# A minibinder at the tryptophan site of a TraK family protein

A tryptophan sits on a helix of the target, a TraK family protein from Burkholderiaceae, with leucine and alanine beside it and charged side chains farther out. The sequence used here may be a single domain of that protein, and its partner is a 70-residue minibinder. All structures and outcomes below are computed, and none has been confirmed by experiment.

Target: MKTLSERIALRVLQSGEGRNVRNRASFLMVRTEVAEALEAGHSMLAIWATLQDEGHINFGYQAFRRYVGQLITRNAAQ

Starting binder: SRRALLRRIKRLSGADYRLFMEVVRRVRPADNGGVSIDGESDEALIAGLDDQSLEDSFNYFLELKRARAQ

In silico complex, binder last:
């Protein structure tokens, strides 16, 4: 746990927050690693599948795409 | 297009089709849908994915195939 954002997210995960708030917090715990993997050319779905397998996130791929757009790349309309 | 992608999915061999469906079962919405994942047909699972998620699933399946071929 290194950044302030990650420390805040951990506190959210330790609280009784609802699923959507917890899901967003779990993404924030790995946001930097996701951004690095995207820059390295890994597909968004491969990143999501790997993080899910490792137990870092527990939400669906569609939510993952939304979080990447909202929290990494500023969601641009396609 | 979704229709063209569905035609490609129907052409998959048994082993490839099973691998692709493993990806689909992971990608479908995890919660809410109001439909139990148990007992859903393959067609229903695929129909539950939006176009982007289905395309991404197929591309990821292709990545997995390439990785195994090494």
């Amino acid at each position: 746990m290194k950044t302030l954002s990650e420390r805040i997210a951990l506190r959210v995960l330790q609280s009784g927050e609802g699923r959507n708030v917890r899901n967003r917090a779990s993404f924030l715990m790995v946001r930097t690693e996701v951004a690095e993997a995207l820059e390295a050319g890994h597909s968004m779905l491969a990143i999501w599948a790997t993080l899910q397998d490792e137990g870092h996130i527990n939400f669906g791929y569609q939510a993952f795409r939304r979080y990447v757009g909202q929290l990494i790349t500023r969601n641009a309309a396609q | 297009s979704r229709r063209a992608l569905l035609r490609r999915i129907k052409r998959l061999s048994g082993a490839d089709y099973r691998l692709f469906m493993e990806v689909v079962r992971r990608v479908r919405p995890a919660d809410n849908g109001g439909v139990s994942i148990d007992g859903e047909s393959d067609e229903a699972l695929i129909a539950g994915l939006d176009d982007q998620s289905l395309e991404d699933s197929f591309n990821y399946f292709l990545e997995l195939k390439r990785a195994r071929a090494q």

At the start, binder helix 2 lies against target W48 and its neighbours. Binder helix 4 runs past target R65, Y61, L45 and S43, and the loop just before it also reaches R65. Each design is built on, and compared with, the best one so far, called the template.

## A binder loop and the contact helices

The first design is V35→A, at a binder loop position that has no lasting contact with the target. The predicted grip of this variant neither tightens nor loosens. Alanine makes no contact either, so the trimmed carbons probably matter little to the interface. The starting binder remains the template.

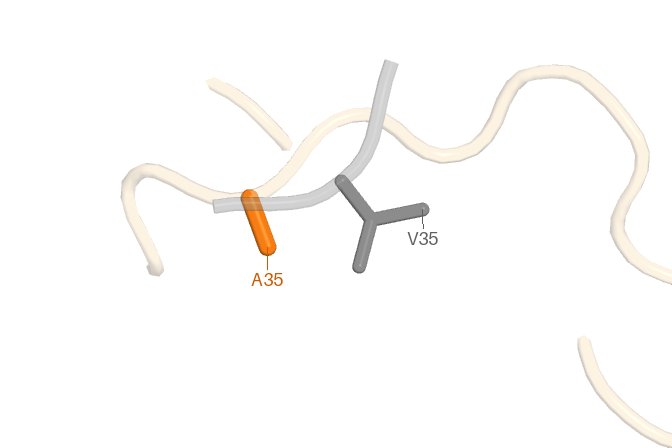
V35→A, with the old side chain gray and the new one orange; target residues, blue in the close-ups, are too distant to appear here. The close-ups each come from a single predicted structure, whose polar contacts are dashed; some don't hold up in repeat predictions, and the text doesn't count them.

E63→D shortens an acid on binder helix 4 that hydrogen-bonds to target S43. Introduce it and the prediction shows no shift in binding. Aspartate loses the bond, which suggests that this link at the rim is worth little, as is common where water can compete. The template keeps E63.

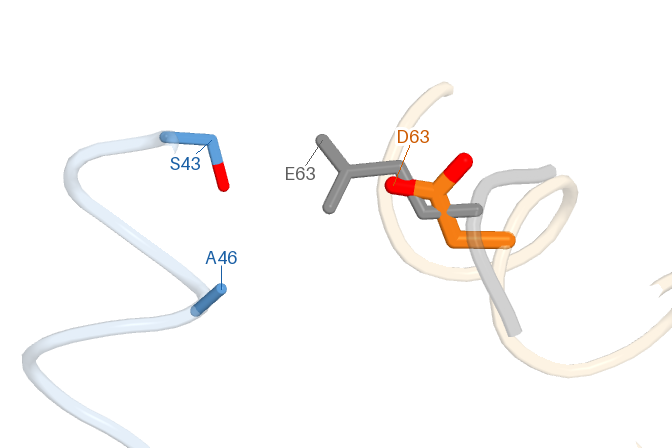
Binder E63→D beside target S43 and A46.

V27→I adds a carbon to a helix 2 side chain that rests against target L45, W48 and Y61. Compared with the template, it produces equivalent modelled binding. Isoleucine holds on to L45 and W48 but no longer meets Y61. Both side chains are hydrophobic and branch close to the backbone, which may explain why one can stand in for the other. V27 stays.

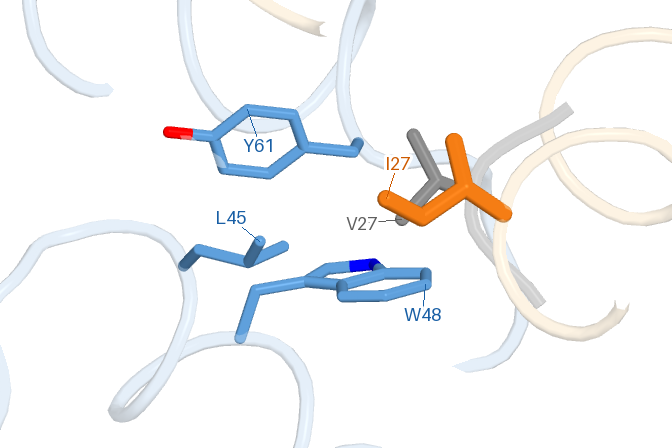
Binder V27→I with target L45, W48 and Y61.

S53→T alters a serine on binder helix 4 that hydrogen-bonds to target R65. According to the prediction, the replacement makes the binder better at holding the target. Threonine keeps the bond to R65 and also leans on target Y61. The likely benefit is its methyl group, which offers nonpolar surface to the aromatic ring while the hydroxyl carries on as before. T53 enters the template.

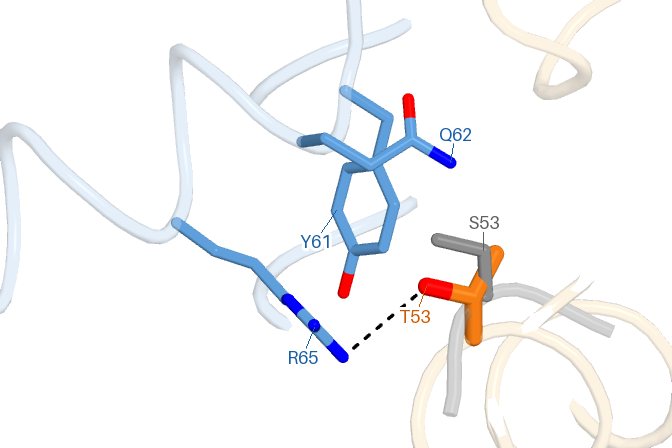
Binder S53→T with target Y61, Q62 and R65.

## Outlying positions and the edge of target L45

A4→R puts a long, positive side chain on binder helix 1, where alanine does not engage the target. The computed grip is neither tighter nor looser. Arginine finds no steady partner on the target, so its charge presumably goes unused, and the replacement is not carried forward.

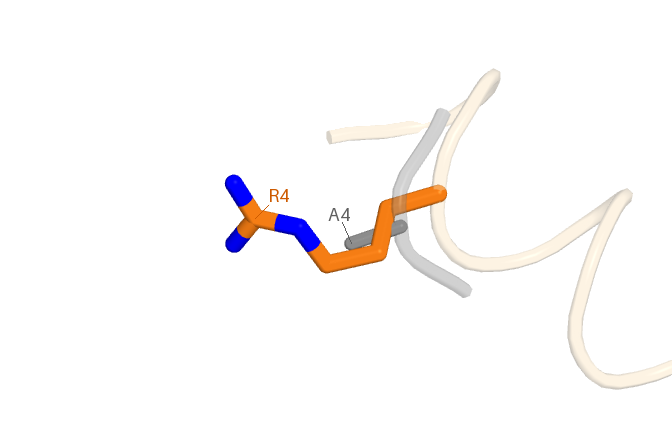
Binder A4→R, with no target residue near enough to draw.

A15→E adds a negative charge at a helix 2 position that also lies outside the interface. What comes of it is no shift in expected binding. Glutamate likewise stays clear of the target, which probably accounts for the indifference. The template is unchanged.

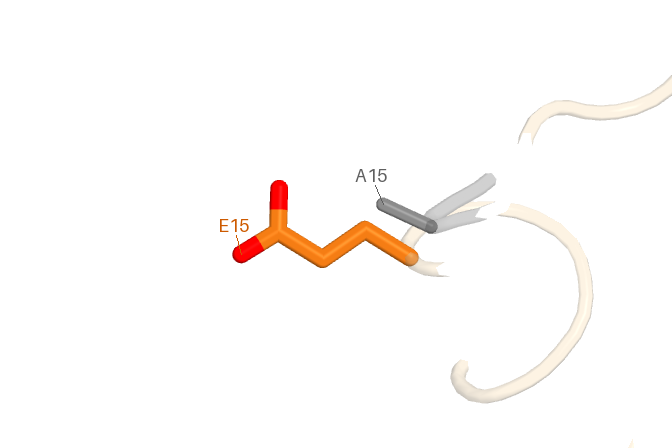
Binder A15→E, with no target residue in drawing range.

The next design is R11→Q + I37→V + S57→V. Binder R11 in helix 1 and I37 in a loop have no regular target partners, while S57 in helix 4 grazes target L45. Against the template, the combination produces looser predicted binding. Q11 and V37 remain out of contact and V57 still only brushes L45, so the contacts do not explain the loss. No single replacement can be blamed, and all are set aside.

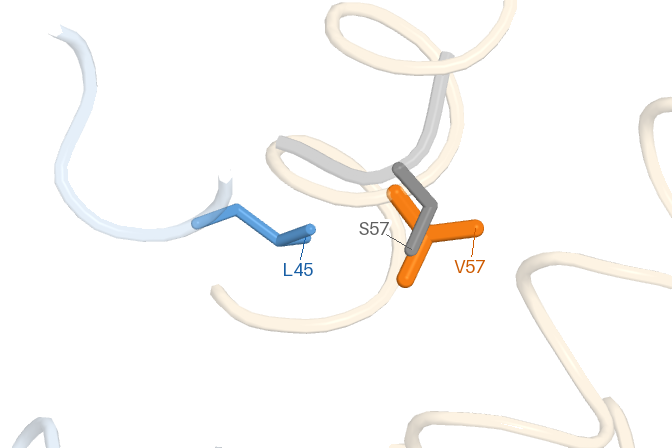
The binder's S57→V replacement next to target L45.

## Binder helix 2 and the surface around target W48

D31→M exchanges a helix 2 aspartate, in faint contact with target R19, for a longer nonpolar side chain. The prediction makes this binder worse at holding the target. Methionine only skims target Q62. These marginal contacts say little about the cause, though a short polar group may suit the surroundings better than a hydrophobic one with nowhere to bury itself. D31 is retained.

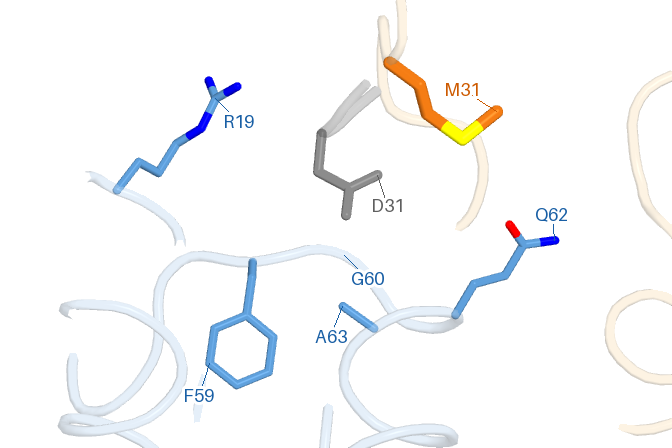
Binder D31→M among target R19, F59, G60, Q62 and A63.

R26→E reverses a charge on helix 2. The arginine lies against target W48 and A49, hydrogen-bonds to target Q52 and the backbone of A49, and forms a salt bridge with target D53. The variant's predicted grip loosens sharply. The binder can no longer be placed reliably on the target, so there are no new contacts to read. Glutamate cannot donate those hydrogen bonds and would probably be repelled by target D53. The template keeps R26.

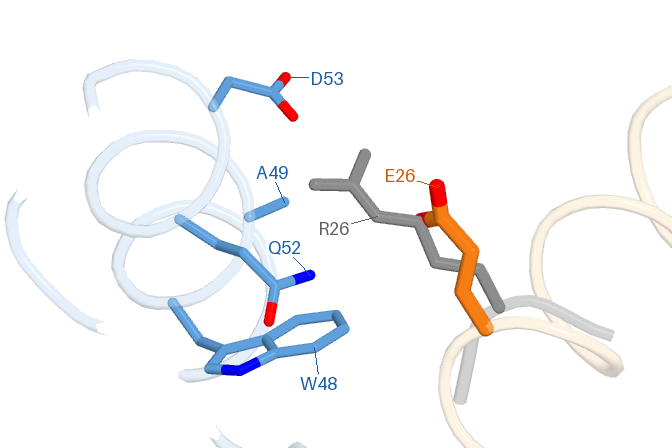
Binder R26→E with target W48, A49, Q52 and D53.

P29→R removes a helix 2 proline that only just reaches target Q62. Introduce it and the result is an improvement in modelled binding. The arginine itself has no stable target contact, but its neighbours gain some: binder A30 settles against target W48, and binder D31 meets target Y61 and hydrogen-bonds to its backbone. Proline restricts the backbone and lacks the amide hydrogen that a helix uses, so its removal plausibly lets this stretch seat better. R29 joins the template.

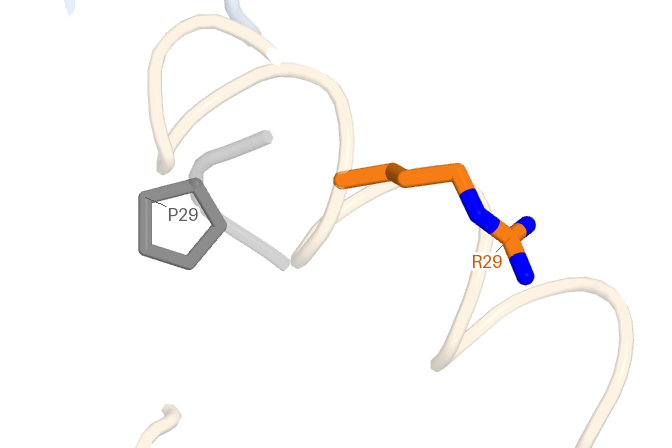
P29→R, with the old binder laid onto the new pose and no target residue close enough to show.

V27→T + A30→V + D31→E changes the same stretch. In the current template, binder V27 touches target L45 and W48, and A30 touches W48. Binder D31 sits against target G60, Y61 and Q62, hydrogen-bonding to the backbone of the latter two and to the Q62 side chain. Relative to the template, the design produces much looser predicted binding.

T27 makes only glancing contact with target L45, W48 and Y61, while V30 spreads over target W48, Q52, F59 and G60. E31 keeps the Y61 backbone bond but loses those to Q62. Binder D50 gains a hydrogen bond to target Q62, binder T53 loses its own, and R26 lets go of target Q52. A polar group at 27, crowding at 30 or excess length at 31 could each contribute, and this design cannot separate them. None is kept.

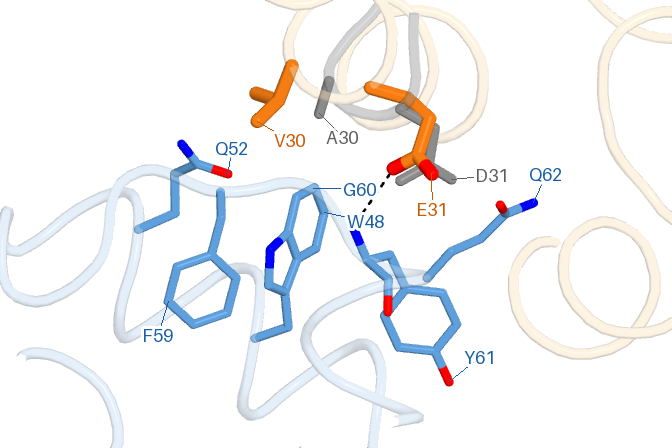
Binder D31→E and A30→V with target W48, Q52, F59, G60, Y61 and Q62.

## The nonpolar patch at target L45 and W48

L19→M + E40→I + S57→I combines replacements in binder helix 2, a loop and helix 4. Of the old residues, only S57 reaches the target, lightly, at L45. According to the prediction, the set makes the binder better at holding the target. I57 now nestles against L45, while M19 and I40 stay off the interface. Binder D31 stops packing against target Y61 but keeps the backbone bond. Hydrophobic contact between isoleucine and leucine is a plausible source of the gain, although its share is not isolated. All three replacements pass into the template.

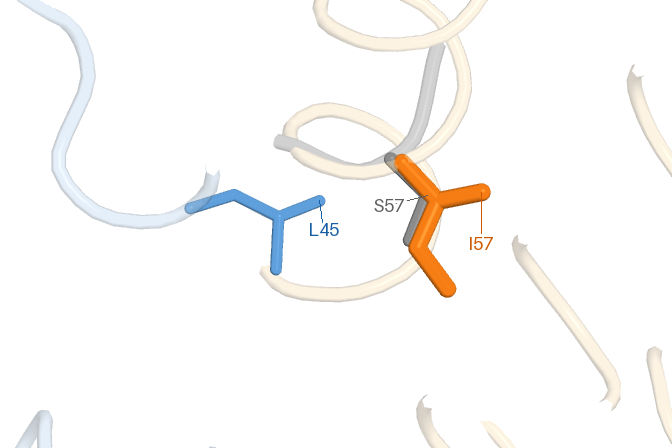
The binder's S57→I replacement next to target L45.

D56→M replaces a helix 4 aspartate that lies against target L45 and Y61 and hydrogen-bonds to Y61. The modelled grip of this variant loosens. Methionine contacts target S43, M44 and L45 and leaves Y61 behind, while binder Q52 picks up a hydrogen bond to target R65. The new contacts apparently do not repay the lost bond to the tyrosine. D56 stays.

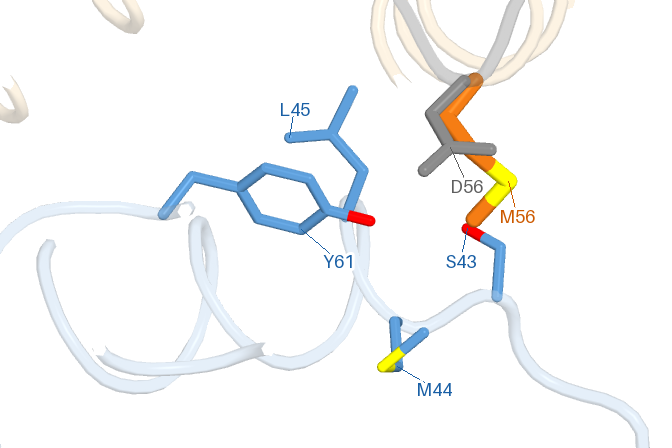
Binder D56→M with target S43, M44, L45 and Y61.

R26→K + A30→I + Y60→F involves both contact helices. Binder R26 spans target W48, A49, Q52 and D53, binder A30 rests on W48, and binder Y60 covers target L45, A46 and A49. Introduce these together and what follows is a steep decline in predicted binding.

Lysine preserves the packing and the salt bridge, but not the hydrogen bonds to target A49 and Q52. I30 touches target W48 and Q52, and F60 no longer reaches A49. Elsewhere, a hydrogen bond to target Q62 passes from binder T53 to D50, and binder D56 leaves target L45. Lysine's smaller bonding head, extra bulk at 30 and the missing tyrosine hydroxyl are all possible causes. The template stands.

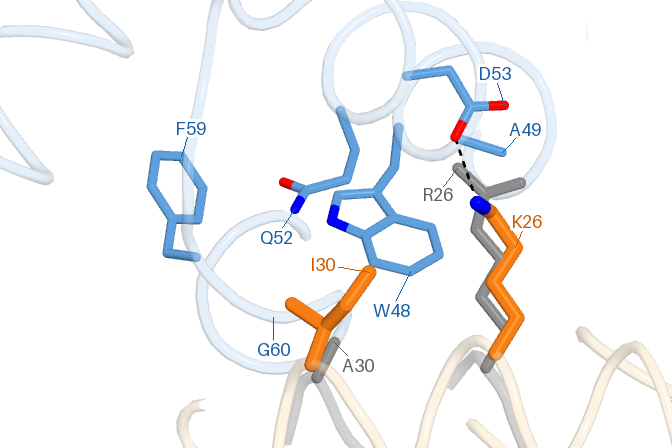
Binder R26→K and A30→I with target W48, A49, Q52, D53, F59 and G60.

V27→M puts a long, unbranched side chain where the template's valine now touches only target W48. Compared with the template, it produces far looser computed binding. Methionine lies on target L45 and Y61 instead of W48. Other packing goes too: binder R26 comes off W48, T53 off Y61 and D56 off L45. Since isoleucine is tolerated in an earlier template, shape seems to be the issue, with the longer chain perhaps displacing its neighbours. V27 is kept.

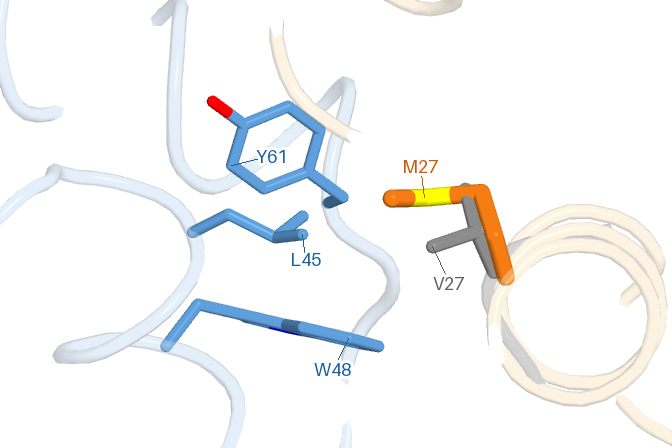
Binder V27→M with target L45, W48 and Y61.

## The polar edge at target Q62 and R65

D50→R reverses the charge of the binder loop residue that forms a salt bridge with target R65. The prediction leaves the binder no better or worse at holding the target. R50 merely brushes target Q62, and binder Q52 and T53 lose their links to R65. Binder D56, however, forms its own salt bridge with R65, which may offset those losses. The template retains D50.

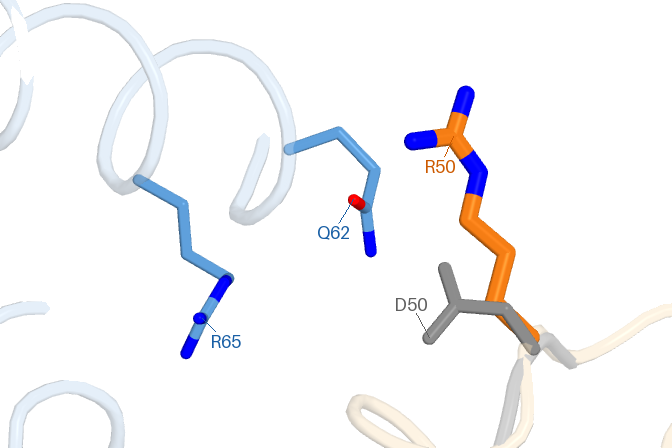
Binder D50→R near target Q62 and R65.

T53→Y places an aromatic ring on helix 4, where threonine touches target Y61 and hydrogen-bonds to target Q62 and R65. The variant's expected grip loosens greatly. Tyrosine lies against Y61 and Q62 but makes neither bond. Binder D31 also loses contact with target G60, as does D56 with target L45. The ring probably carries its hydroxyl too far out and is too bulky for the space that serine and threonine occupy. T53 stays.

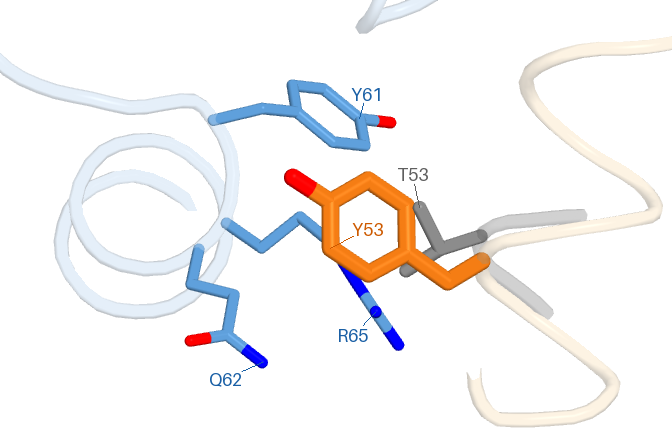
Binder T53→Y with target Y61, Q62 and R65.

## The whole interface

The best design overall carries L19→M + P29→R + E40→I + S53→T + S57→I. It is predicted to bind far better than the starting binder, and its interface is modelled with confidence.

Final binder: SRRALLRRIKRLSGADYRMFMEVVRRVRRADNGGVSIDGISDEALIAGLDDQTLEDIFNYFLELKRARAQ

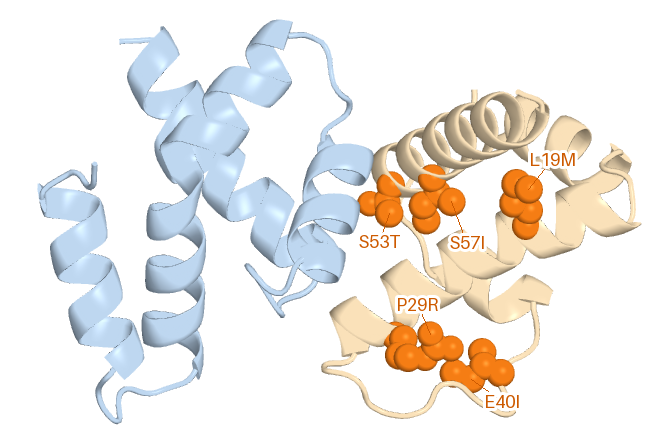
The final complex, with the target pale blue, the binder pale orange and the side chains that differ from the start as orange spheres.

On binder helix 2, the predictions favor arginine at 26, which combines packing on target W48 and A49 with polar bonds to target A49, Q52 and D53. They favor a compact, branched hydrophobe at 27, valine or isoleucine, and aspartate at 31 to bond with the backbone of target Y61 and Q62. Arginine does better than proline at 29, apparently through its neighbours. Alanine is the safer choice at 30, although larger residues there appear only alongside other replacements.

On binder helix 4, the predictions favor threonine at 53 and aspartate at 56, short polar residues that together engage target Y61, Q62 and R65. Isoleucine at 57 and tyrosine at 60 cover the patch around target L45, though neither is tested alone. Binder positions 50 and 63 accept the replacements tried, as do the outlying positions 4, 15 and 35.

The predictions argue against an acid at binder position 26, methionine at 27, 31 or 56, and a bulky ring at 53. In these models, added nonpolar surface appears to help when it fits beside the existing hydrogen bonds and packing, and to hurt when it displaces them.